Researcher: The target is a MerR family transcriptional regulator from the Terrabacteria group.

Target sequence: MATERLDTEPMHVLTPPGSMPPERLYMTGDLRALTGLTRTHMDFYLREGIVQPTLRTESGYLLFDAAELETLRAVLRWREEGIAIREIRGRLGRPAAH

Starting nanobody sequence: QVQLVESGGGLVQPGRSLRLSCAASGYTLSKSATAWYRQAPGKQRELVASIFVNGDALYADSVKGRFTISRDNGKNTVYLQMNSLKPEDTAVYYCNVRVIGYWGQGTQVTVSS

This is the structural model for those sequences.
């Protein structure tokens, strides 16, 4: 007999069953340590919207999930290949605001 | 309303393959990155693979060469082809659309002799 998935509230984001540990989050310094980026380069990527925080704490710290770390790694690879920032934005789906 | 539905999990022997699907409604998957995550009992959820708007993909080191992420824009679905499965691949697998933070309910993959 097939197990029917129970729909919860229409306003709720679907969540995994059972209790789960929190997803690993990184601060800007963690991303720099893991990628070797300088503060100047990280600030550029943040200013240009190439790297985007997953969330911001009430105190203003930027937090990034593992997918954003991998995004940053992809960006760095593309930069090493000579890919222009405009093209990188298109690959990420992150067009410039204006 | 965005919904993500994972499917394709199951019980398989080591060395076999499975293909997971993540079908979306209410959002066009080709407009942003989509990722597969997995979580084994008692462990943190970990990134498995991501696919970007241009189709480029990234993989966790533990799955490189064995797993392939892909997207079918006509079906608004992202896939995870999992080859050469190992017992350590046993987990609930979830897809996630990063820009909107939505998750599916997950699909169980069990790799056991």
């Amino acid at each position: 007999m097939a197990t029917e998935r129970l729909d919860t509230e229409p306003m709720h984001v679907l969540t995994p069953p059972g209790s789960m540990p929190p997803e690993r989050l990184y601060m800007t310094g963690d991303l720099r340590a893991l990628t070797g980026l300088t503060r100047t380069h990280m600030d550029f990527y943040l200013r240009e919207g190439i790297v985007q925080p997953t969330l911001r704490t009430e105190s203003g710290y930027l937090l990034f999930d593992a997918a954003e770390l991998e995004t940053l790694r992809a960006v760095l690879r593309w930069r090493e290949e000579g890919i222009a920032i405009r093209e990188i934005r298109g690959r990420l789906g992150r067009p410039a605001a204006h | 309303q965005v919904q993500l539905v994972e499917s394709g999990g199951g019980l398989v022997q080591p060395g076999r393959s499975l293909r997971l699907s993540c079908a979306a409604s209410g959002y066009t998957l080709s407009k942003s990155a989509t990722a597969w995550y997995r979580q084994a009992p008692g462990k943190q959820r970990e990134l498995v693979a991501s696919i970007f708007v241009n189709g480029d993909a990234l993989y966790a080191d533990s799955v490189k060469g064995r797993f392939t992420i892909s997207r079918d824009n006509g079906k608004n679905t992202v896939y995870l082809q999992m080859n050469s499965l190992k017992p350590e691949d046993t987990a609930v697998y979830y897809c996630n659309v990063r820009v909107i933070g939505y998750w599916g309910q997950g699909t169980q993959v069990t790799v056991s002799s």

Modeller: Structures and binding outcomes alike are computed here: each verdict is a prediction that rests on a score for a modelled interface, not a measurement.

Researcher: The first step is Asp56→Glu, in the nanobody's second binding loop, CDR2. What does Asp56 touch in the parent, and what does the replacement do?

Modeller: Numbering runs straight along each chain. The parent here is the starting design, and its modelled placement is too uncertain to assign Asp56 any contacts. Predicted binding is essentially unchanged, so Asp56 stays. The glutamate model does show a salt bridge with the target's Arg77, plus a hydrogen bond to and packing against the target's Trp78. Those look like sensible partners for an acid, but the contacts don't explain why they bring no gain here.

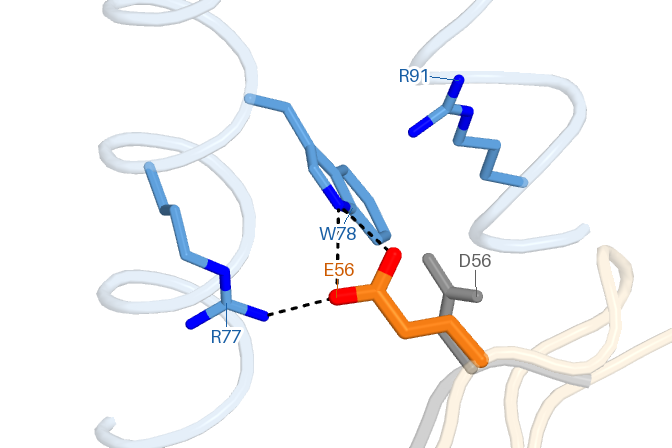
Close-up of Asp56→Glu with the old side chain in gray, the new one in orange and target residues Arg77, Trp78 and Arg91 in blue. Each close-up shows one of several predicted models, with close polar atoms joined by dashes; the discussion ignores those that don't recur across predictions.

Researcher: Next is Gly101→Arg, in the third loop, CDR3. Does Gly101 have a role to lose?

Modeller: None that can be read, because the parent is still the uncertainly placed starting design. With arginine, the modelled interaction gets much stronger, and Arg101 is carried forward. Its side chain hydrogen-bonds to the backbone of the target's Gln52 and Pro53 and to Thr54, packs against Thr54, and forms a salt bridge with Glu68. The target's Arg94 sits close by with the same charge, a possible cost. The likely reason for the gain is that glycine has no side chain, while arginine brings a long, positive one to a patch with an acid and open backbone groups.

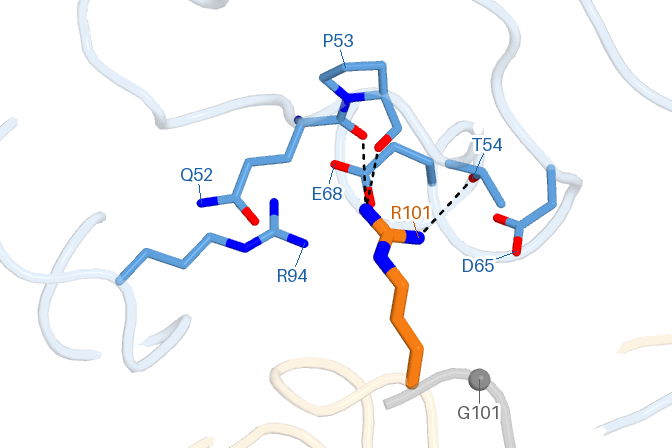
Close-up of Gly101→Arg with target residues Gln52, Pro53, Thr54, Asp65, Glu68 and Arg94.

Researcher: With Arg101 in the parent, consider Val99→Ser, also in CDR3. Val99 packs against the target's Gly93. What happens?

Modeller: Predicted binding is improved, and Ser99 joins the parent. The serine itself makes only slight contact with Gly93. The changes elsewhere are mixed: the binder's Leu47 now packs on the target's Ala66 and Ala67, and Phe52 on Thr71, while Arg45 loses a hydrogen bond to the backbone of Pro21 and Arg101 loses the one to Thr54. The gain may therefore come from better packing by the neighbours rather than from serine's own contacts.

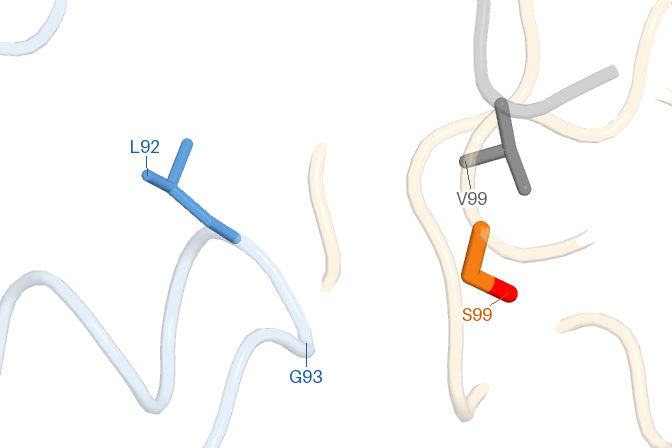
Close-up of Val99→Ser with target residues Leu92 and Gly93.

Researcher: Now Asn54→Glu in CDR2. Asn54 packs against the target's Arg91, so this puts an acid beside a base.

Modeller: The modelled interaction gets much weaker, and Asn54 stays. No reliable placement emerges for the glutamate version, so there are no contacts to read. Opposite charges alone would suggest a benefit, so simple charge matching doesn't account for this result.

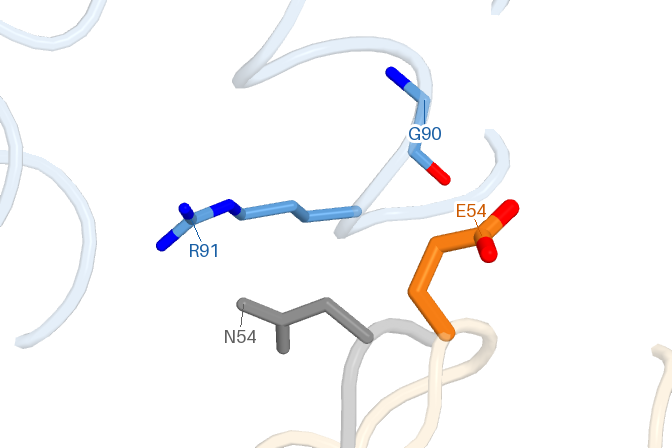
Close-up of Asn54→Glu with target residues Gly90 and Arg91.

Researcher: One residue earlier is Val53. Its backbone hydrogen-bonds with the backbone of the target's Arg91, and its side chain packs there. The step is Val53→Thr, similar in size but more polar.

Modeller: Predicted binding is greatly reduced, so valine remains. Thr53 keeps both of those contacts and even adds side-chain hydrogen bonds to the backbone of Gly90 and Arg91. But the binder's Tyr37 loses its hydrogen bond to the backbone of Ala67, and Leu47 loses its packing on Ala66 and Ala67. The local gain probably doesn't make up for those losses.

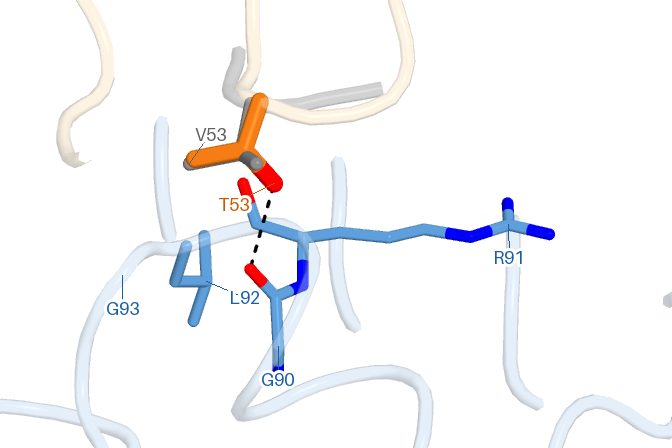
Close-up of Val53→Thr with target residues Gly90, Arg91, Leu92 and Gly93.

Researcher: What if position 53 stays greasy but gets larger, with Val53→Leu? The parent's valine makes the same Arg91 contacts as before.

Modeller: That also makes the modelled interaction much weaker; the parent doesn't change. Leu53 keeps the backbone hydrogen bond and packs more widely, on Arg91, Leu92 and Gly93. Again Leu47 lets go of Ala66 and Ala67. The extra bulk is probably poorly tolerated, with more contact at 53 paid for by less at 47.

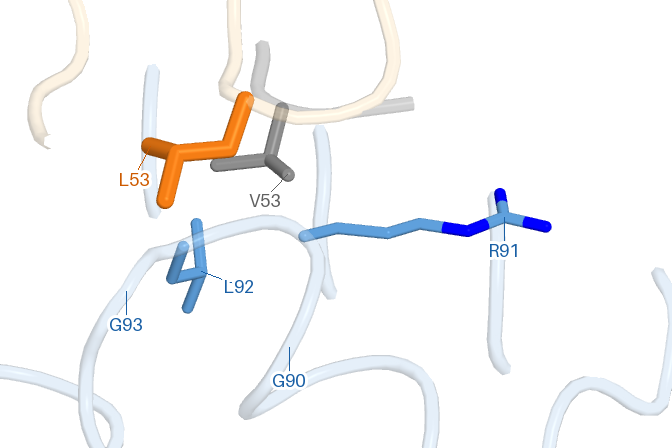
Close-up of Val53→Leu with target residues Gly90, Arg91, Leu92 and Gly93.

Researcher: Back to position 56, where Asp56 now has a readable contact, a hydrogen bond to the target's Trp78. The replacement is Asp56→Trp.

Modeller: A large drop in predicted binding follows, and aspartate is kept. The whole binder shifts, and Trp56 packs on the target's Arg91 instead. Some contacts appear: Arg45 hydrogen-bonds to the backbone of Pro21, Asn54 to that of Gly90, and Tyr102 packs on Pro17. Others go: Tyr37 leaves Ala67, and Phe52 leaves Ala74 and Trp78. A likely reason is that a bulky, uncharged ring can't stand in for a small acid here.

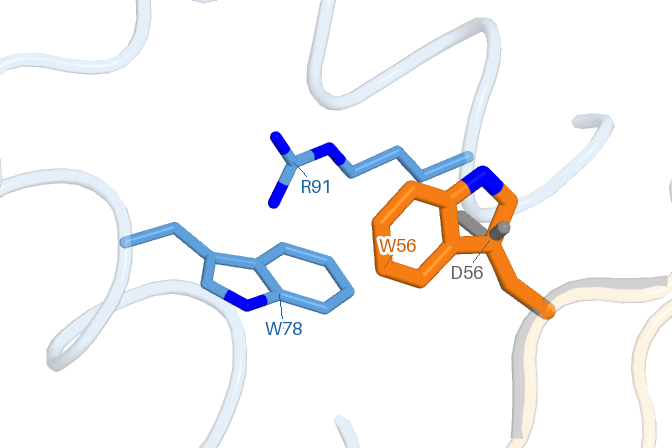
Close-up of Asp56→Trp, with the old binder laid onto the new pose and target residues Trp78 and Arg91.

Researcher: Asp56→Asn is a much gentler replacement: nearly the same size, but without the charge. The residue it replaces still hydrogen-bonds to Trp78.

Modeller: Predicted binding is reduced, though less severely than with tryptophan, and Asp56 stays. Asn56 packs on Trp78 but loses the hydrogen bond, while Arg45 gains one to the backbone of Pro21. Since size hardly changes, the missing negative charge is a plausible cause, with the target's positive Arg77 in the neighbourhood.

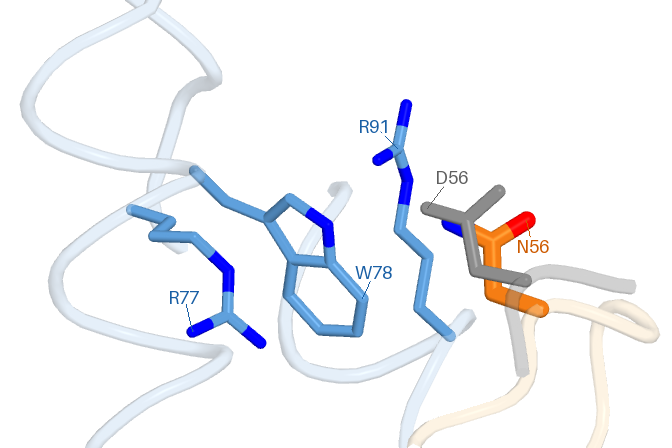
Close-up of Asp56→Asn with target residues Arg77, Trp78 and Arg91.

Researcher: Then Leu58→Asp, at the far end of CDR2. Leu58 packs against the target's Glu70.

Modeller: The modelled interaction gets weaker, and leucine is retained. Asp58 does form a salt bridge with Arg77, yet the pose shifts: Arg45 no longer packs on Glu23, nor Leu47 on Ala66 and Ala67. One probable cost is a new negative charge where the old residue lay against the negative Glu70.

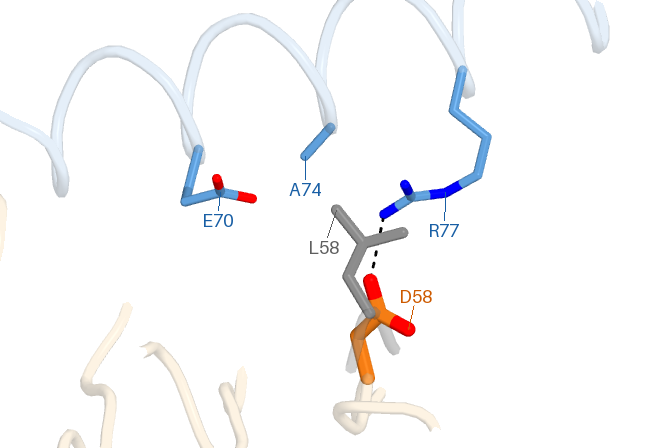
Close-up of Leu58→Asp with target residues Glu70, Ala74 and Arg77.

Researcher: Phe52, in CDR2, packs on the target's Thr71, Ala74, Trp78 and Leu92. The step is Phe52→Pro.

Modeller: Much weaker modelled interaction, and Phe52 stays in the parent. The proline version has no placement trustworthy enough to list contacts. Proline is smaller and has no aromatic ring, so it probably can't fill the same greasy surface across the target's helix and Leu92.

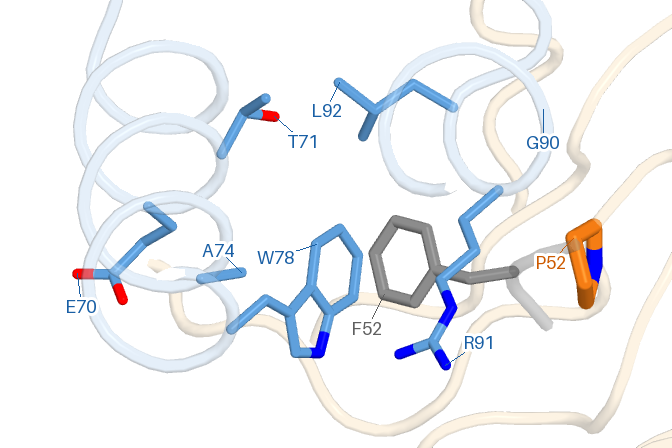
Close-up of Phe52→Pro with target residues Glu70, Thr71, Ala74, Trp78, Gly90, Arg91 and Leu92.

Researcher: In CDR3, Arg98 forms salt bridges with the target's Asp65 and Glu68 and packs on Ala67, though it also lies near the like-charged Arg94. What does Arg98→Pro do?

Modeller: Predicted binding falls a long way, so Arg98 stays. Pro98 has just a glancing contact with Thr71, and the binder shifts. Phe52 picks up packing on Arg91, but Tyr37 loses its hydrogen bond to the backbone of Ala67, Arg45 its packing on Glu23, and Leu47 its packing on Ala66. The likely reason is charge: proline can't pair with two acids.

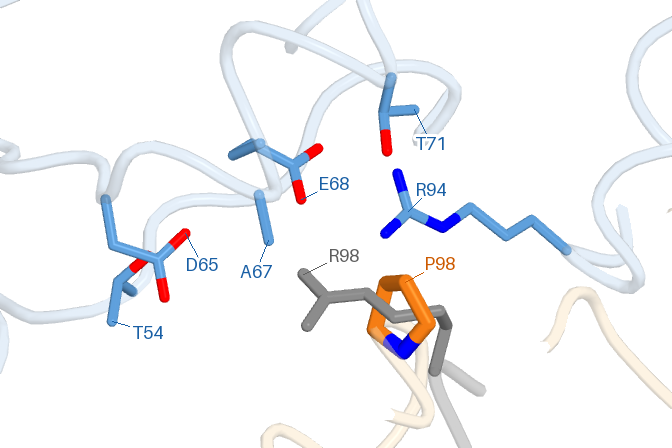
Close-up of Arg98→Pro with target residues Thr54, Asp65, Ala67, Glu68, Thr71 and Arg94.

Researcher: Position 56 again, with Asp56→Phe. The aspartate still has its hydrogen bond to Trp78, and phenylalanine could offer that ring an aromatic partner.

Modeller: It does pack on Trp78, and on Arg91, yet the modelled interaction is much weaker and the parent keeps Asp56. The pose moves. Asn54 gains a hydrogen bond to the backbone of Gly90 and Leu58 packs on Ala74, but Tyr37 loses Ala67, and Arg45 loses both its packing and its salt bridge with Glu23. As with tryptophan, a large uncharged ring seems a poor substitute for the acid.

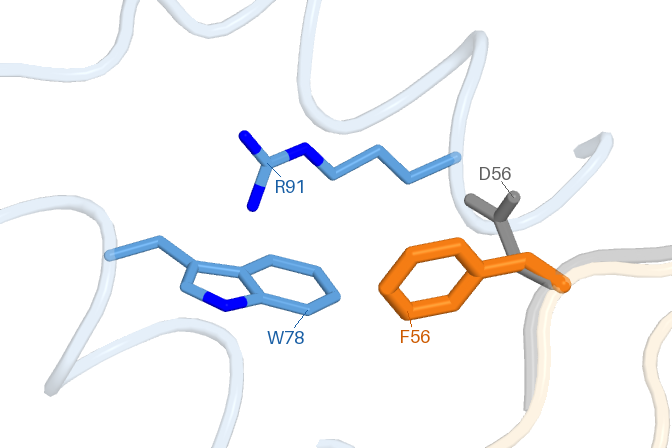
Close-up of Asp56→Phe, with the old binder laid onto the new pose and target residues Trp78 and Arg91.

Researcher: Arg98→Phe is another change to the residue that pairs with Asp65 and Glu68 and packs on Ala67. Here a ring replaces the charge.

Modeller: Predicted binding is again greatly reduced, and arginine holds its place. The model offers no dependable pose, so the new contacts are unknown. Phenylalanine could still pack on something like Ala67, but it carries no charge to answer the two acids, which is the probable problem.

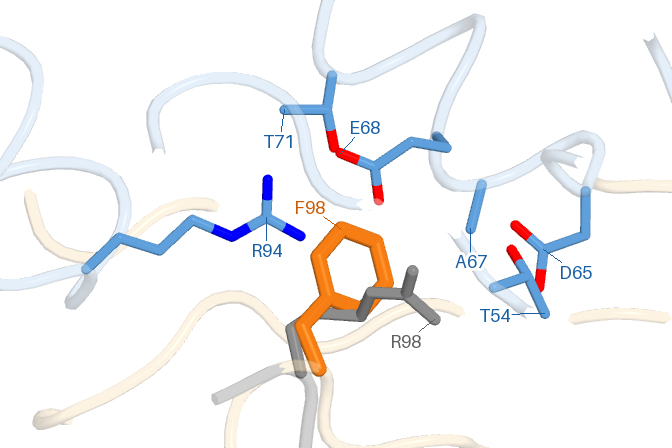
Close-up of Arg98→Phe with target residues Thr54, Asp65, Ala67, Glu68, Thr71 and Arg94.

Researcher: And Val53→Tyr? Valine's backbone hydrogen bond and side-chain packing, both with Arg91, are still what the parent has there.

Modeller: The modelled interaction becomes much weaker, so Val53 is kept. No credible arrangement comes out for Tyr53, and its contacts can't be described. Tyrosine is far larger than valine, so excess size is a reasonable suspicion, in line with the leucine result.

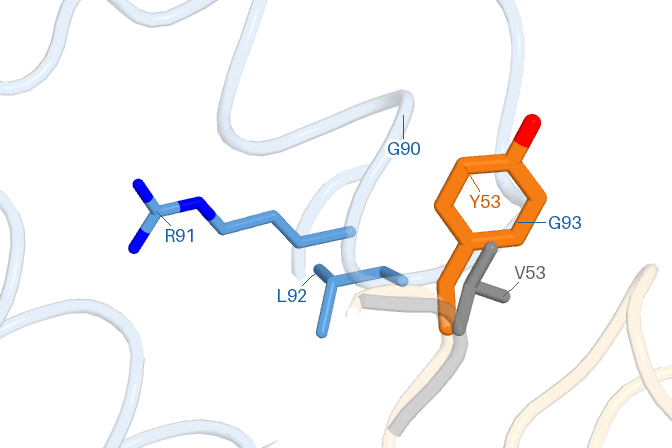
Close-up of Val53→Tyr, with the variant laid onto the earlier design's pose and target residues Gly90, Arg91, Leu92 and Gly93.

Researcher: Arg98→His keeps some polar character at the position that bridges Asp65 and Glu68. How does that replacement do?

Modeller: Poorly, by prediction: binding is reduced by a large margin, and Arg98 remains. His98 packs on Ala67 and Glu68 and hydrogen-bonds to Glu68 and Arg94, but both salt bridges are absent. The pose also shifts, costing Arg45 its salt bridge with Glu23 and Leu47 its packing on Ala66 and Ala67. Histidine is shorter than arginine and mostly uncharged at neutral pH, which probably makes it a weaker partner for the acids.

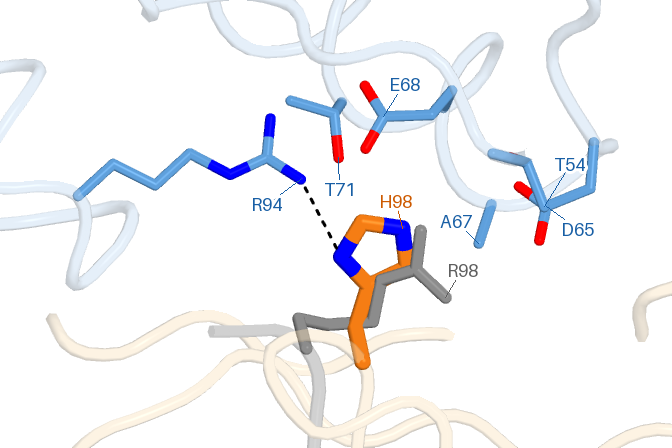
Close-up of Arg98→His with target residues Thr54, Asp65, Ala67, Glu68, Thr71 and Arg94.

Researcher: Asn54, which packs on Arg91, now becomes a large aromatic residue: Asn54→Tyr.

Modeller: Predicted binding is reduced, and asparagine stays. Tyr54 reaches more of the target, packing on Glu87, Gly90 and Arg91. The binder shifts, bringing Tyr102 onto Gly18 and forming a backbone hydrogen bond between Trp103 and Gly18. In exchange, Leu47 loses Ala66 and Ala67, and Phe52 loses Thr71. The larger side chain probably gains its contacts at the expense of that packing.

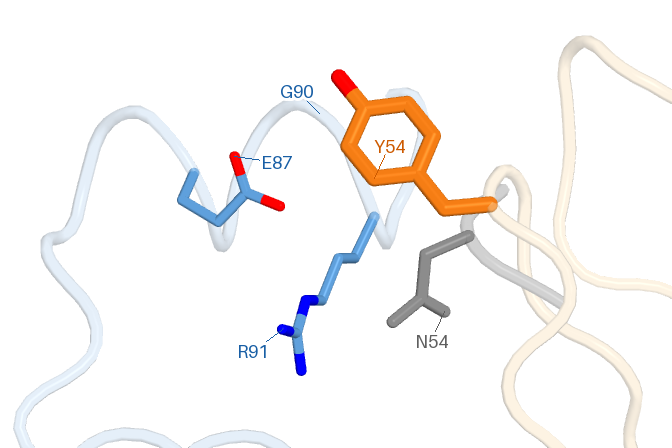
Close-up of Asn54→Tyr with target residues Glu87, Gly90 and Arg91.

Researcher: Asp56→Glu comes round again, this time in a parent that carries Arg101 and Ser99. Aspartate's listed contact is the hydrogen bond to Trp78.

Modeller: This time predicted binding is improved, and Glu56 is carried forward. It keeps the hydrogen bond to Trp78, packs on that ring, and adds a salt bridge with Arg77. Glutamate has the same charge as aspartate on a longer side chain, which probably helps it engage both residues. The same replacement gave no gain in the starting design, so its value seems to depend on the rest of the binder.

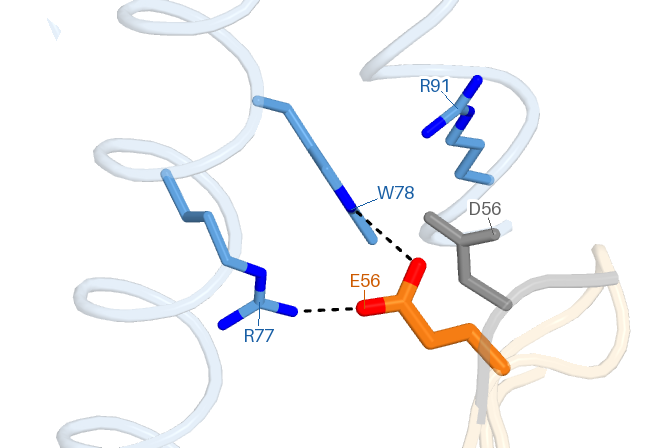
Close-up of Asp56→Glu in the later parent with target residues Arg77, Trp78 and Arg91.

Researcher: With Glu56 in place, the step is Leu58→Thr. Leu58 packs on the target's Glu70.

Modeller: The modelled interaction gets stronger, and Thr58 enters the parent. It has only light contact with Glu70 and Arg77, so the gain doesn't come from obvious new bonds. A small, polar, uncharged residue may simply suit these charged neighbours better than greasy leucine does, without the negative charge that aspartate brought towards Glu70.

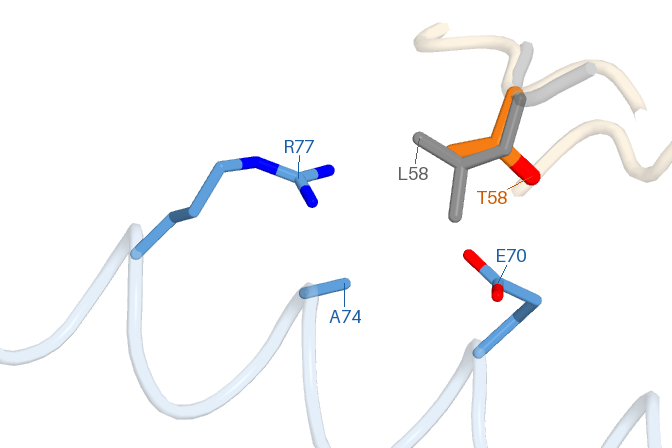
Close-up of Leu58→Thr with target residues Glu70, Ala74 and Arg77.

Researcher: Which design is best overall?

Modeller: The current parent, with Glu56, Thr58, Ser99 and Arg101. Its predicted binding is much improved over the starting design, and its modelled interface is now a confident one.

Final nanobody sequence: QVQLVESGGGLVQPGRSLRLSCAASGYTLSKSATAWYRQAPGKQRELVASIFVNGEATYADSVKGRFTISRDNGKNTVYLQMNSLKPEDTAVYYCNVRSIRYWGQGTQVTVSS

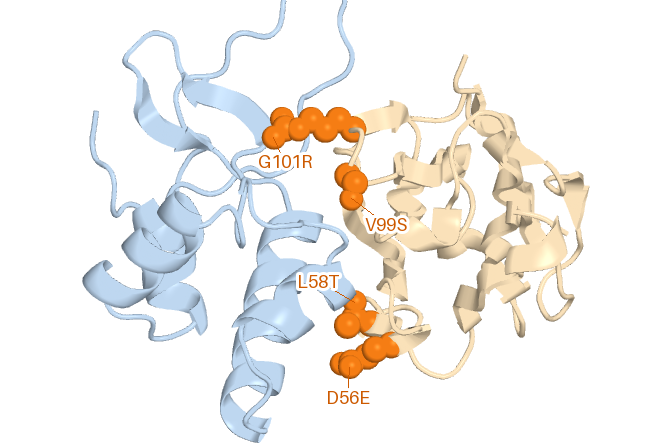
The whole final complex, with the target in pale blue, the binder in pale orange and the side chains that differ from the start as orange spheres.

Researcher: What does this target want from a binder?

Modeller: The predictions favour matching its charges while keeping its greasy patch covered. At 98, arginine pairs with Asp65 and Glu68; proline, phenylalanine and histidine all lose heavily. At 101, arginine is strongly favoured over glycine, and in the final model it hydrogen-bonds to the backbone of Pro53 and Thr54. At 56, an acid is preferred, with glutamate reaching Arg77 and Trp78; asparagine and the big aromatics do worse.

Researcher: And the less charged positions?

Modeller: Phe52 covers Thr71, Ala74, Trp78 and Leu92, and proline is a poor replacement; other aromatics are untested. Val53 should stay compact and greasy, since threonine, leucine and tyrosine all score much worse. Asn54 is best left alone: glutamate and tyrosine both hurt, for reasons only partly clear. Small polar residues are favoured at 58 and 99, though their own contacts are modest. In the framework, Leu47 packs on Ala66, Ala67 and Glu70, Tyr37 bonds to Asp65 and the backbone of Ala67, and Gln44 and Arg45 meet Pro22 and Glu23. None of these was varied, but Leu47's packing is lost in many of the weaker variants. So the main thing to avoid is a replacement that wins contacts locally while pulling the rest of the binder out of place.